# Fitting a minibinder's sheet to ArsC2

The target is ArsC2, a bacterial arsenate-mycothiol transferase involved in arsenic detoxification. The site on it consists of a helix, the loops at either end, and part of a second helix nearby. Our binder is a 91-residue minibinder that faces this patch with a beta sheet. Nothing here has been measured: every structure and every effect on binding is a model's prediction.

Target sequence: MLKVLFLCTGNSCRSQMAEGWARHLKSDQIEAYSAGIETHGLNPSAVAVMAEAGVDISGQRSQHVDELKDVGLDVVVTVCDNAAESCPVFPGSARVVHHPFDDPPKLAREAAGEGASEEEQLAPYRRVRDEIRDYVAALPAALSVASEAE

Starting binder sequence: DEYEELAEEIMEDIAEIMYEEFGIDMSNYEEAEDPDGDRLMMGYDYEDGRVWFIIWDRNGRVGLKFFDLDDDREEVAERLRRFMRDWRRRR

At the outset, the binder's second strand offers Arg39 and Met41 to a target loop. Trp52, Ile54 and Trp56 on the third strand, with Val62 and Leu64 on the fourth, cover the target helix from Pro44 to Glu52. Each variant is built on the working design, meaning the best so far, and judged against it.

## The second and third strands

What affinity change should we expect from Arg39Tyr? The prediction is a decrease. The binder's arginine forms a salt bridge with target Asp56 and a hydrogen bond to target Ser58, whereas tyrosine finds no lasting partner. Binder Trp56 also loses touch with target Val47. A neutral ring probably cannot replace a flexible, positive side chain beside an aspartate, and we keep Arg39.

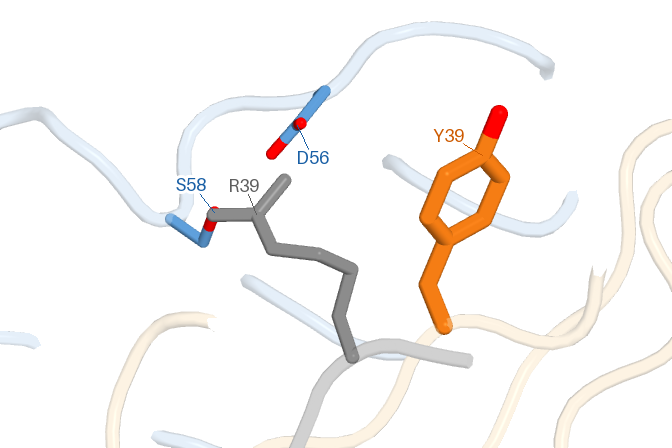
Arg39Tyr near target Asp56 and Ser58, with the old side chain in gray, the new one in orange and target residues in blue. Dashes in these pictures mark polar contacts in a single prediction; some don't hold up in repeat predictions, and the text doesn't count them.

How would Trp52Ile change the interaction? In the model, it weakens it. Isoleucine still rests against target Pro44, but may cover the proline ring less well than a broad aromatic face does. Elsewhere, binder Met41 meets target Val47 and binder Asp48 meets target Arg109, while binder Glu47 comes close to target Asp103, where like charges may repel. Trp52 stays.

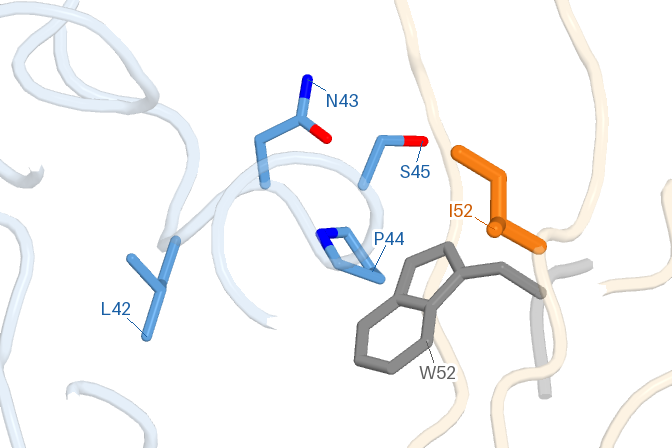
Trp52Ile beside target Leu42, Asn43, Pro44 and Ser45.

## The fourth strand and the surrounding scaffold

Is Glu30Lys + Leu64Ile + Phe66Ile tolerated without loss of affinity? No, predicted affinity falls. Binder position 30, in a loop, has no stable contact before or after. Position 64 leaves target Pro44 and Ser45 for Glu118 and Leu122. Where Phe66 only grazed the target, Ile66 lies against its Glu118 and Gln121, with a backbone hydrogen bond to the glutamate.

The whole binder shifts, bringing its Met41 to target Val47, its Asp45 into a hydrogen bond with target Asn43, and its Glu47 near target Asp103 again. New contacts evidently need not add up to a better fit. We cannot blame any single swap, and none is kept.

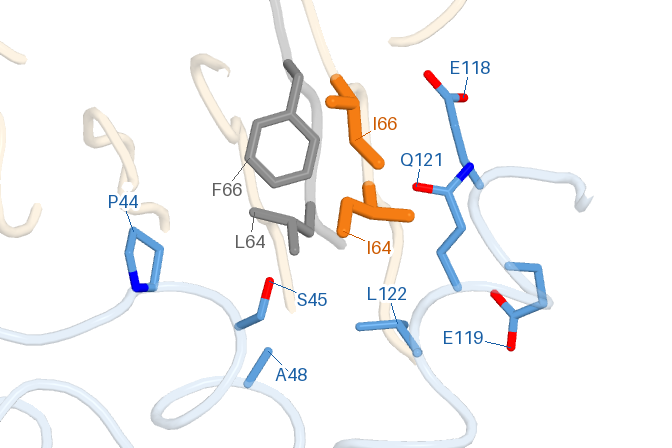
Leu64Ile and Phe66Ile among target residues including Pro44, Ser45, Glu118, Gln121 and Leu122.

In which direction does Leu6Glu shift affinity? Neither; computed affinity is about the same. This position in the binder's first helix engages the target with neither side chain, which may explain why adding a charge matters so little. The working design retains Leu6.

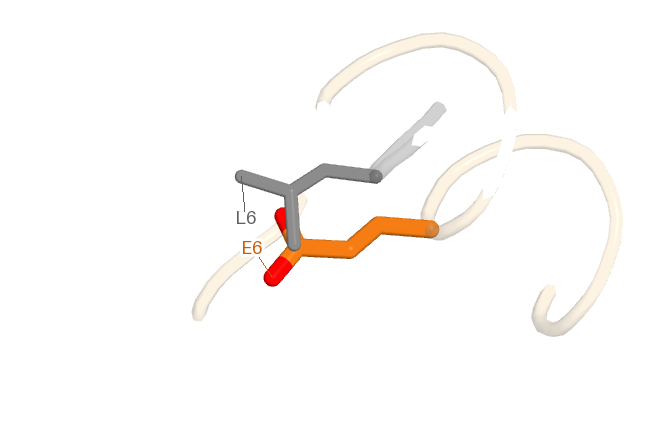
Leu6Glu, with no target residue near enough to draw.

What is the expected affinity change for Phe66His? A decrease. The phenylalanine only brushes target Pro44, Ser45 and Glu118, and the histidine variant makes a backbone hydrogen bond to that Glu118. The contacts alone do not explain the loss, though a greasy ring may suit this part of the sheet better than a smaller, polar one. We keep Phe66.

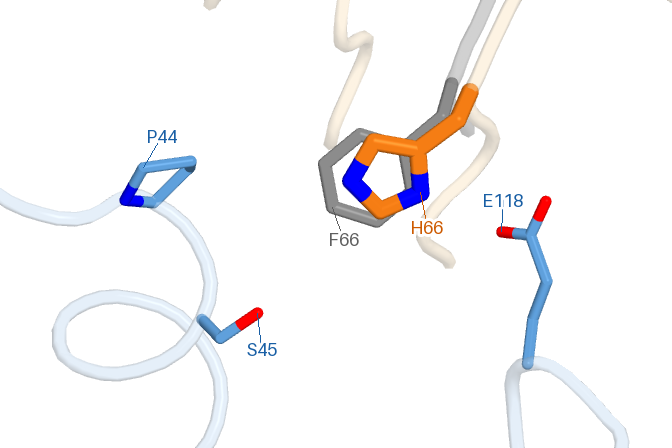
Phe66His near target Pro44, Ser45 and Glu118.

## The middle of the sheet and the binder's second helix

What would Trp56Met do to the interaction? It is predicted to weaken it. The tryptophan spans target Val47, Ala51 and Ser58, linking helix to loop, while methionine scarcely reaches Ala51. Binder Ile54 also trades target Ala48 for Pro44. A thin, flexible chain seems unable to fill the space of a wide, rigid ring, so Trp56 remains.

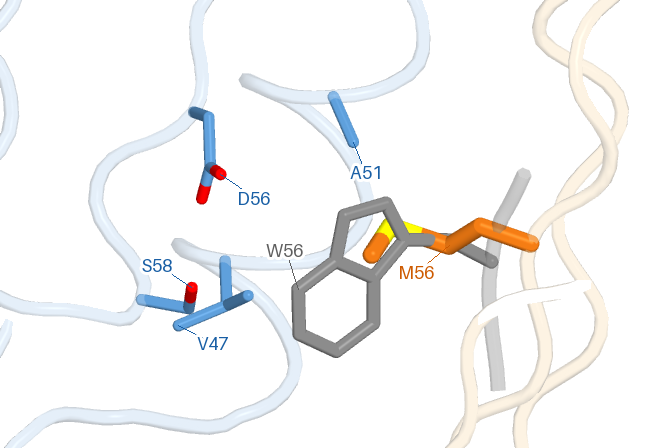
Trp56Met beside target Val47, Ala51, Asp56 and Ser58.

Can the binder take Arg39Tyr + Ile54Tyr + Phe66Asn without losing affinity? No, and the predicted loss is large. The model cannot place this variant reliably, so we have only the old contacts to reason from. The salt bridge to target Asp56 loses its arginine, a swap already unfavorable alone. Tyrosine may also be too bulky where Ile54 fits against target Val47 and Ala48, and asparagine removes the ring at 66. Their shares cannot be separated, and all three are dropped.

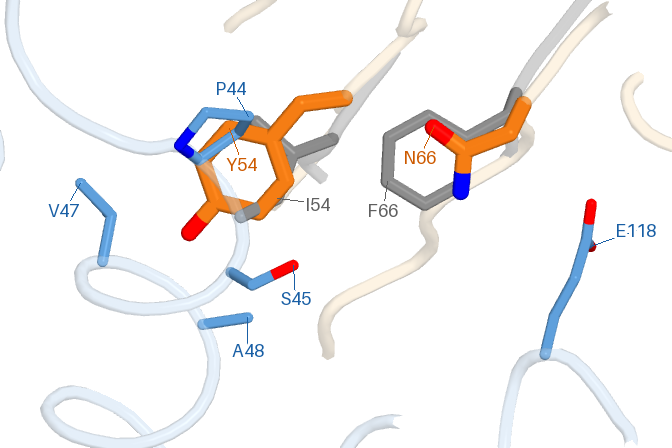
Ile54Tyr and Phe66Asn with target Pro44, Ser45, Val47, Ala48 and Glu118.

Which way does Glu78Arg move affinity? Neither way to speak of, according to the model. The swap reverses a charge on the binder's second helix, but neither residue holds a contact with the target, so the interface probably feels little of it. Glu78 stays.

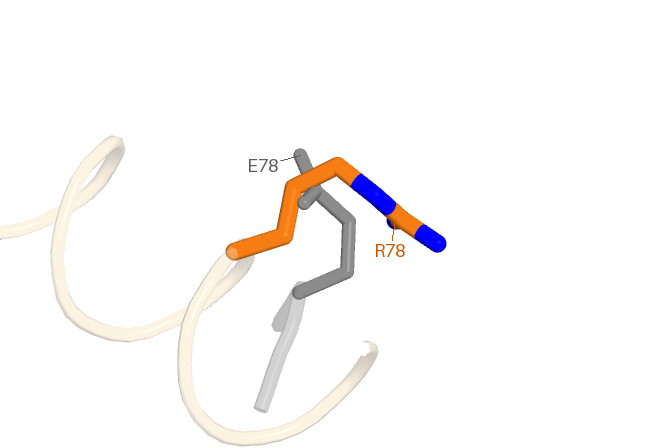
Glu78Arg, with no target residue within drawing range.

## The rim of the interface

What change in affinity do we expect from Asp45Trp? The model gives an increase. Aspartate at this second-strand position has no steady partner, but tryptophan lies along target His40, Gly41, Leu42, Asn43 and Pro44, where a loop leads into the helix. A flat ring plausibly suits this stretch because glycine leaves the backbone accessible.

There is some rearrangement: binder Ile54 moves from target Ala48 to Pro44, and binder Trp56 lets go of target Val47. The newly covered surface appears to outweigh any cost, and Trp45 joins the working design.

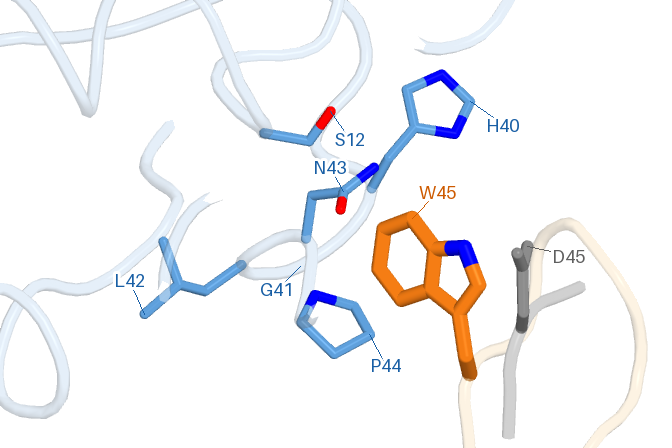
Asp45Trp with target Ser12 and the stretch from His40 to Pro44.

How would Glu31Pro affect the interaction? It would weaken it greatly, the model predicts. Glu31 sits in a binder loop without a stable target contact, and the proline variant has no dependable placement. No lost contact accounts for this. Proline restricts the backbone and might disturb the loop in this particular sequence. The swap is set aside.

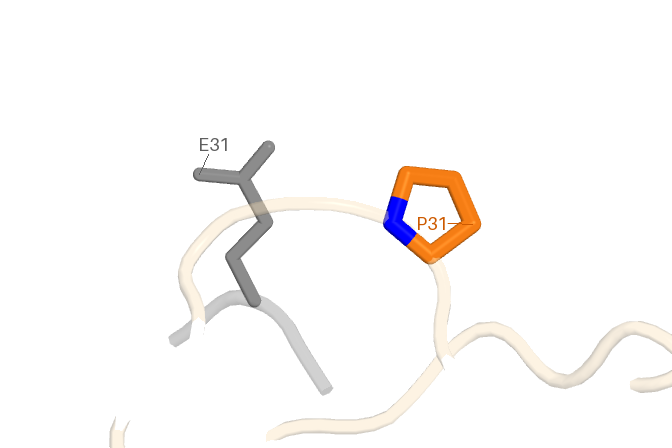
Glu31Pro laid onto the working design's pose, with no target residue close enough to show.

Is Gly60Asn tolerated without loss of affinity? Yes, and predicted affinity even improves by a large margin. Glycine on the binder's fourth strand only skims target Ala51 and Glu52, whereas asparagine settles against Glu52. A small polar amide is a plausible neighbor for this acidic end of the target helix, although local backbone shape may also contribute. The working design now carries Trp45 and Asn60.

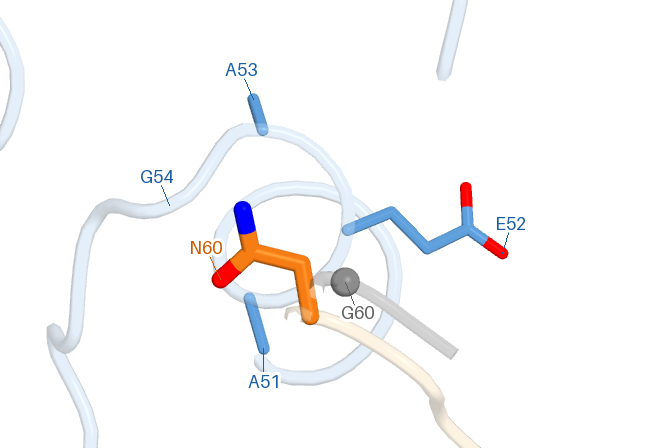
Gly60Asn beside target Ala51, Glu52, Ala53 and Gly54.

## The strands over the target helix and the binder's loops

In which direction does Trp52Phe push affinity? Steeply downward, in the prediction. Tryptophan lies against target Pro44, and with phenylalanine the model finds no convincing arrangement of the complex. Since isoleucine also fared worse, being hydrophobic or even aromatic seems insufficient here. Tryptophan's reach or its polar ring NH might matter, and we keep it.

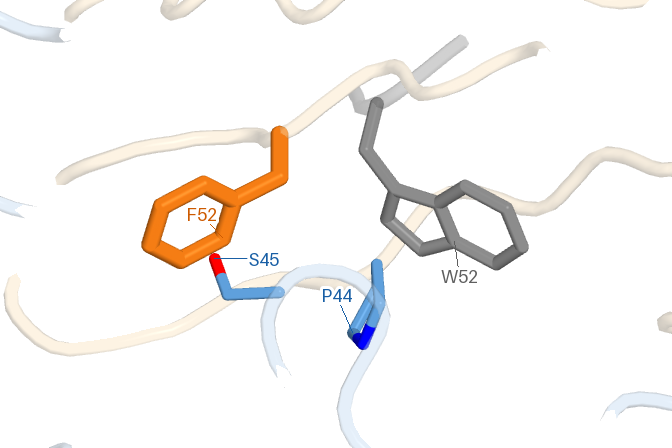
Trp52Phe near target Pro44 and Ser45.

What is the expected change for Glu31Pro now that Asn60 is present? Again, a large decrease. The glutamate still has no regular target contact to lose, and the variant's position on the target is again uncertain. Asn60 does not offset the swap, and the working design is unchanged.

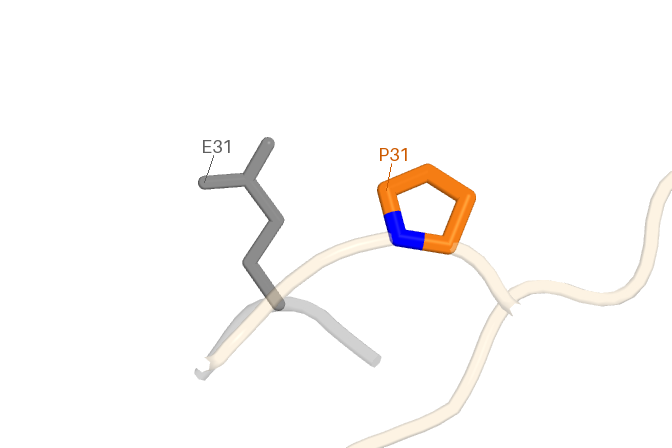
Glu31Pro overlaid on the pose of the Asn60 working design, with no target residue near enough to draw.

How would Asn60Ala change the interaction? Modelled binding weakens sharply. The side chain that meets target Glu52 is cut back to a methyl group, and no trustworthy pose emerges. Simply having a side chain is apparently not enough. The amide may be needed for that contact, or the backbone may prefer a shape that asparagine and glycine adopt more readily than alanine. Asn60 stays.

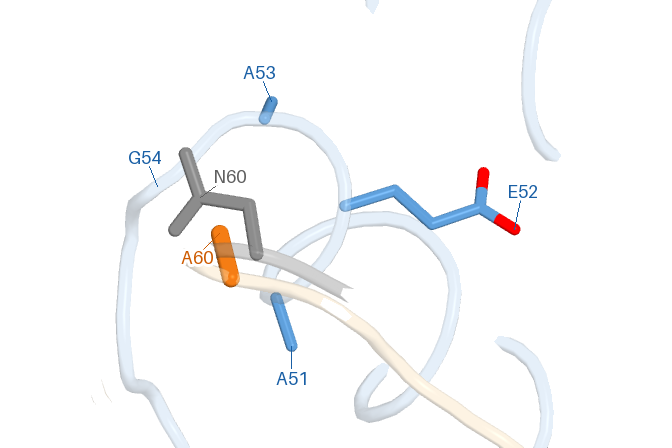
Asn60Ala laid onto the working design's pose, near target Ala51, Glu52, Ala53 and Gly54.

Is Glu31Pro + Tyr46Glu + Trp52Tyr tolerated without loss of affinity? Yes, and computed affinity improves. Pro31 now touches target Ser58, where glutamate had no steady contact. In another binder loop, position 46 gives up target His40, and neighboring Glu47 takes over, both leaning on that histidine and hydrogen-bonding to it. Tyr52 preserves the contact with target Pro44. Meanwhile, binder Trp56 gains target Asp56, and binder Trp45 loses a contact it had with target Ser12.

Tyrosine, like tryptophan, combines an aromatic ring with a polar group, which may distinguish it from phenylalanine and isoleucine. Proline, so costly alone, appears to depend on its sequence context, though the contacts do not reveal why. The credit belongs to the combination, and all three swaps are carried forward.

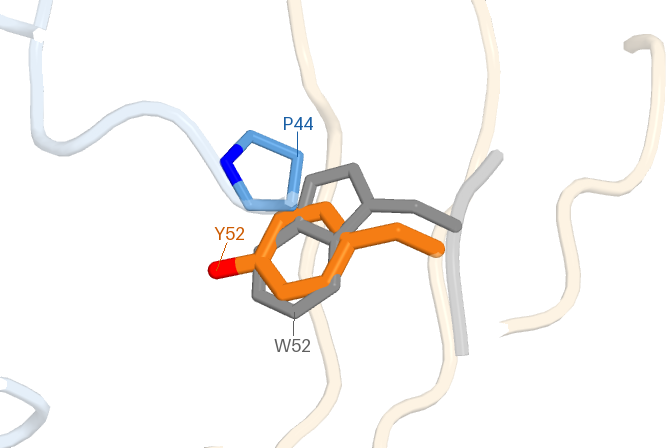
Trp52Tyr beside target Pro44.

## The whole interface

The best design overall is Glu31Pro + Asp45Trp + Tyr46Glu + Trp52Tyr + Gly60Asn. It is predicted to bind far better than the starting design, and its interface is modelled with confidence.

Final binder sequence: DEYEELAEEIMEDIAEIMYEEFGIDMSNYEPAEDPDGDRLMMGYWEEDGRVYFIIWDRNNRVGLKFFDLDDDREEVAERLRRFMRDWRRRR

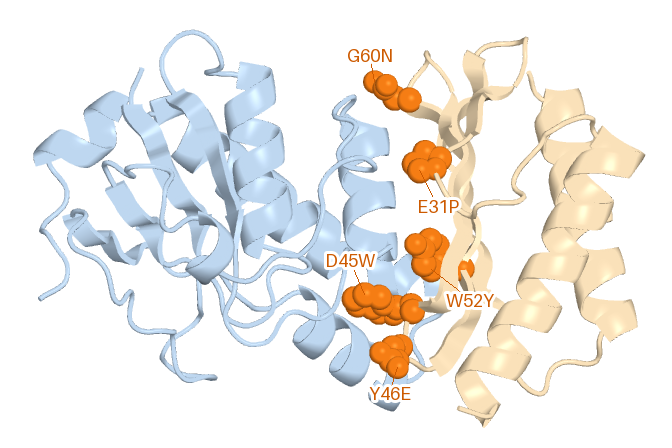
The final complex, with the target in pale blue, the binder in pale orange and the side chains that differ from the start as orange spheres.

So what does ArsC2 want from a binder? The predictions favor a largely hydrophobic sheet over its helix. Binder Met41, Ile54, Val62, Leu64 and Phe66 together cover target Pro44, Val47, Ala48 and Ala51. Large rings extend that cover: tryptophan at 45 along the loop before the helix, tryptophan at 56 toward the loop after it, and tryptophan or, in the combination tried, tyrosine at 52 against target Pro44.

Around this center, the predictions favor polar partners, especially binder Arg39 for target Asp56 and binder Asn60 for target Glu52. The final model also has a hydrogen bond from binder Glu47 to target His40 and a salt bridge from binder Arg50 to target Glu118, though no swap tests either.

The predictions argue against tyrosine at binder position 39, isoleucine or phenylalanine at 52, methionine at 56, alanine at 60, histidine at 66, and proline at 31 without its accompanying swaps. Bringing an acidic side chain near target Asp103 may also be worth avoiding.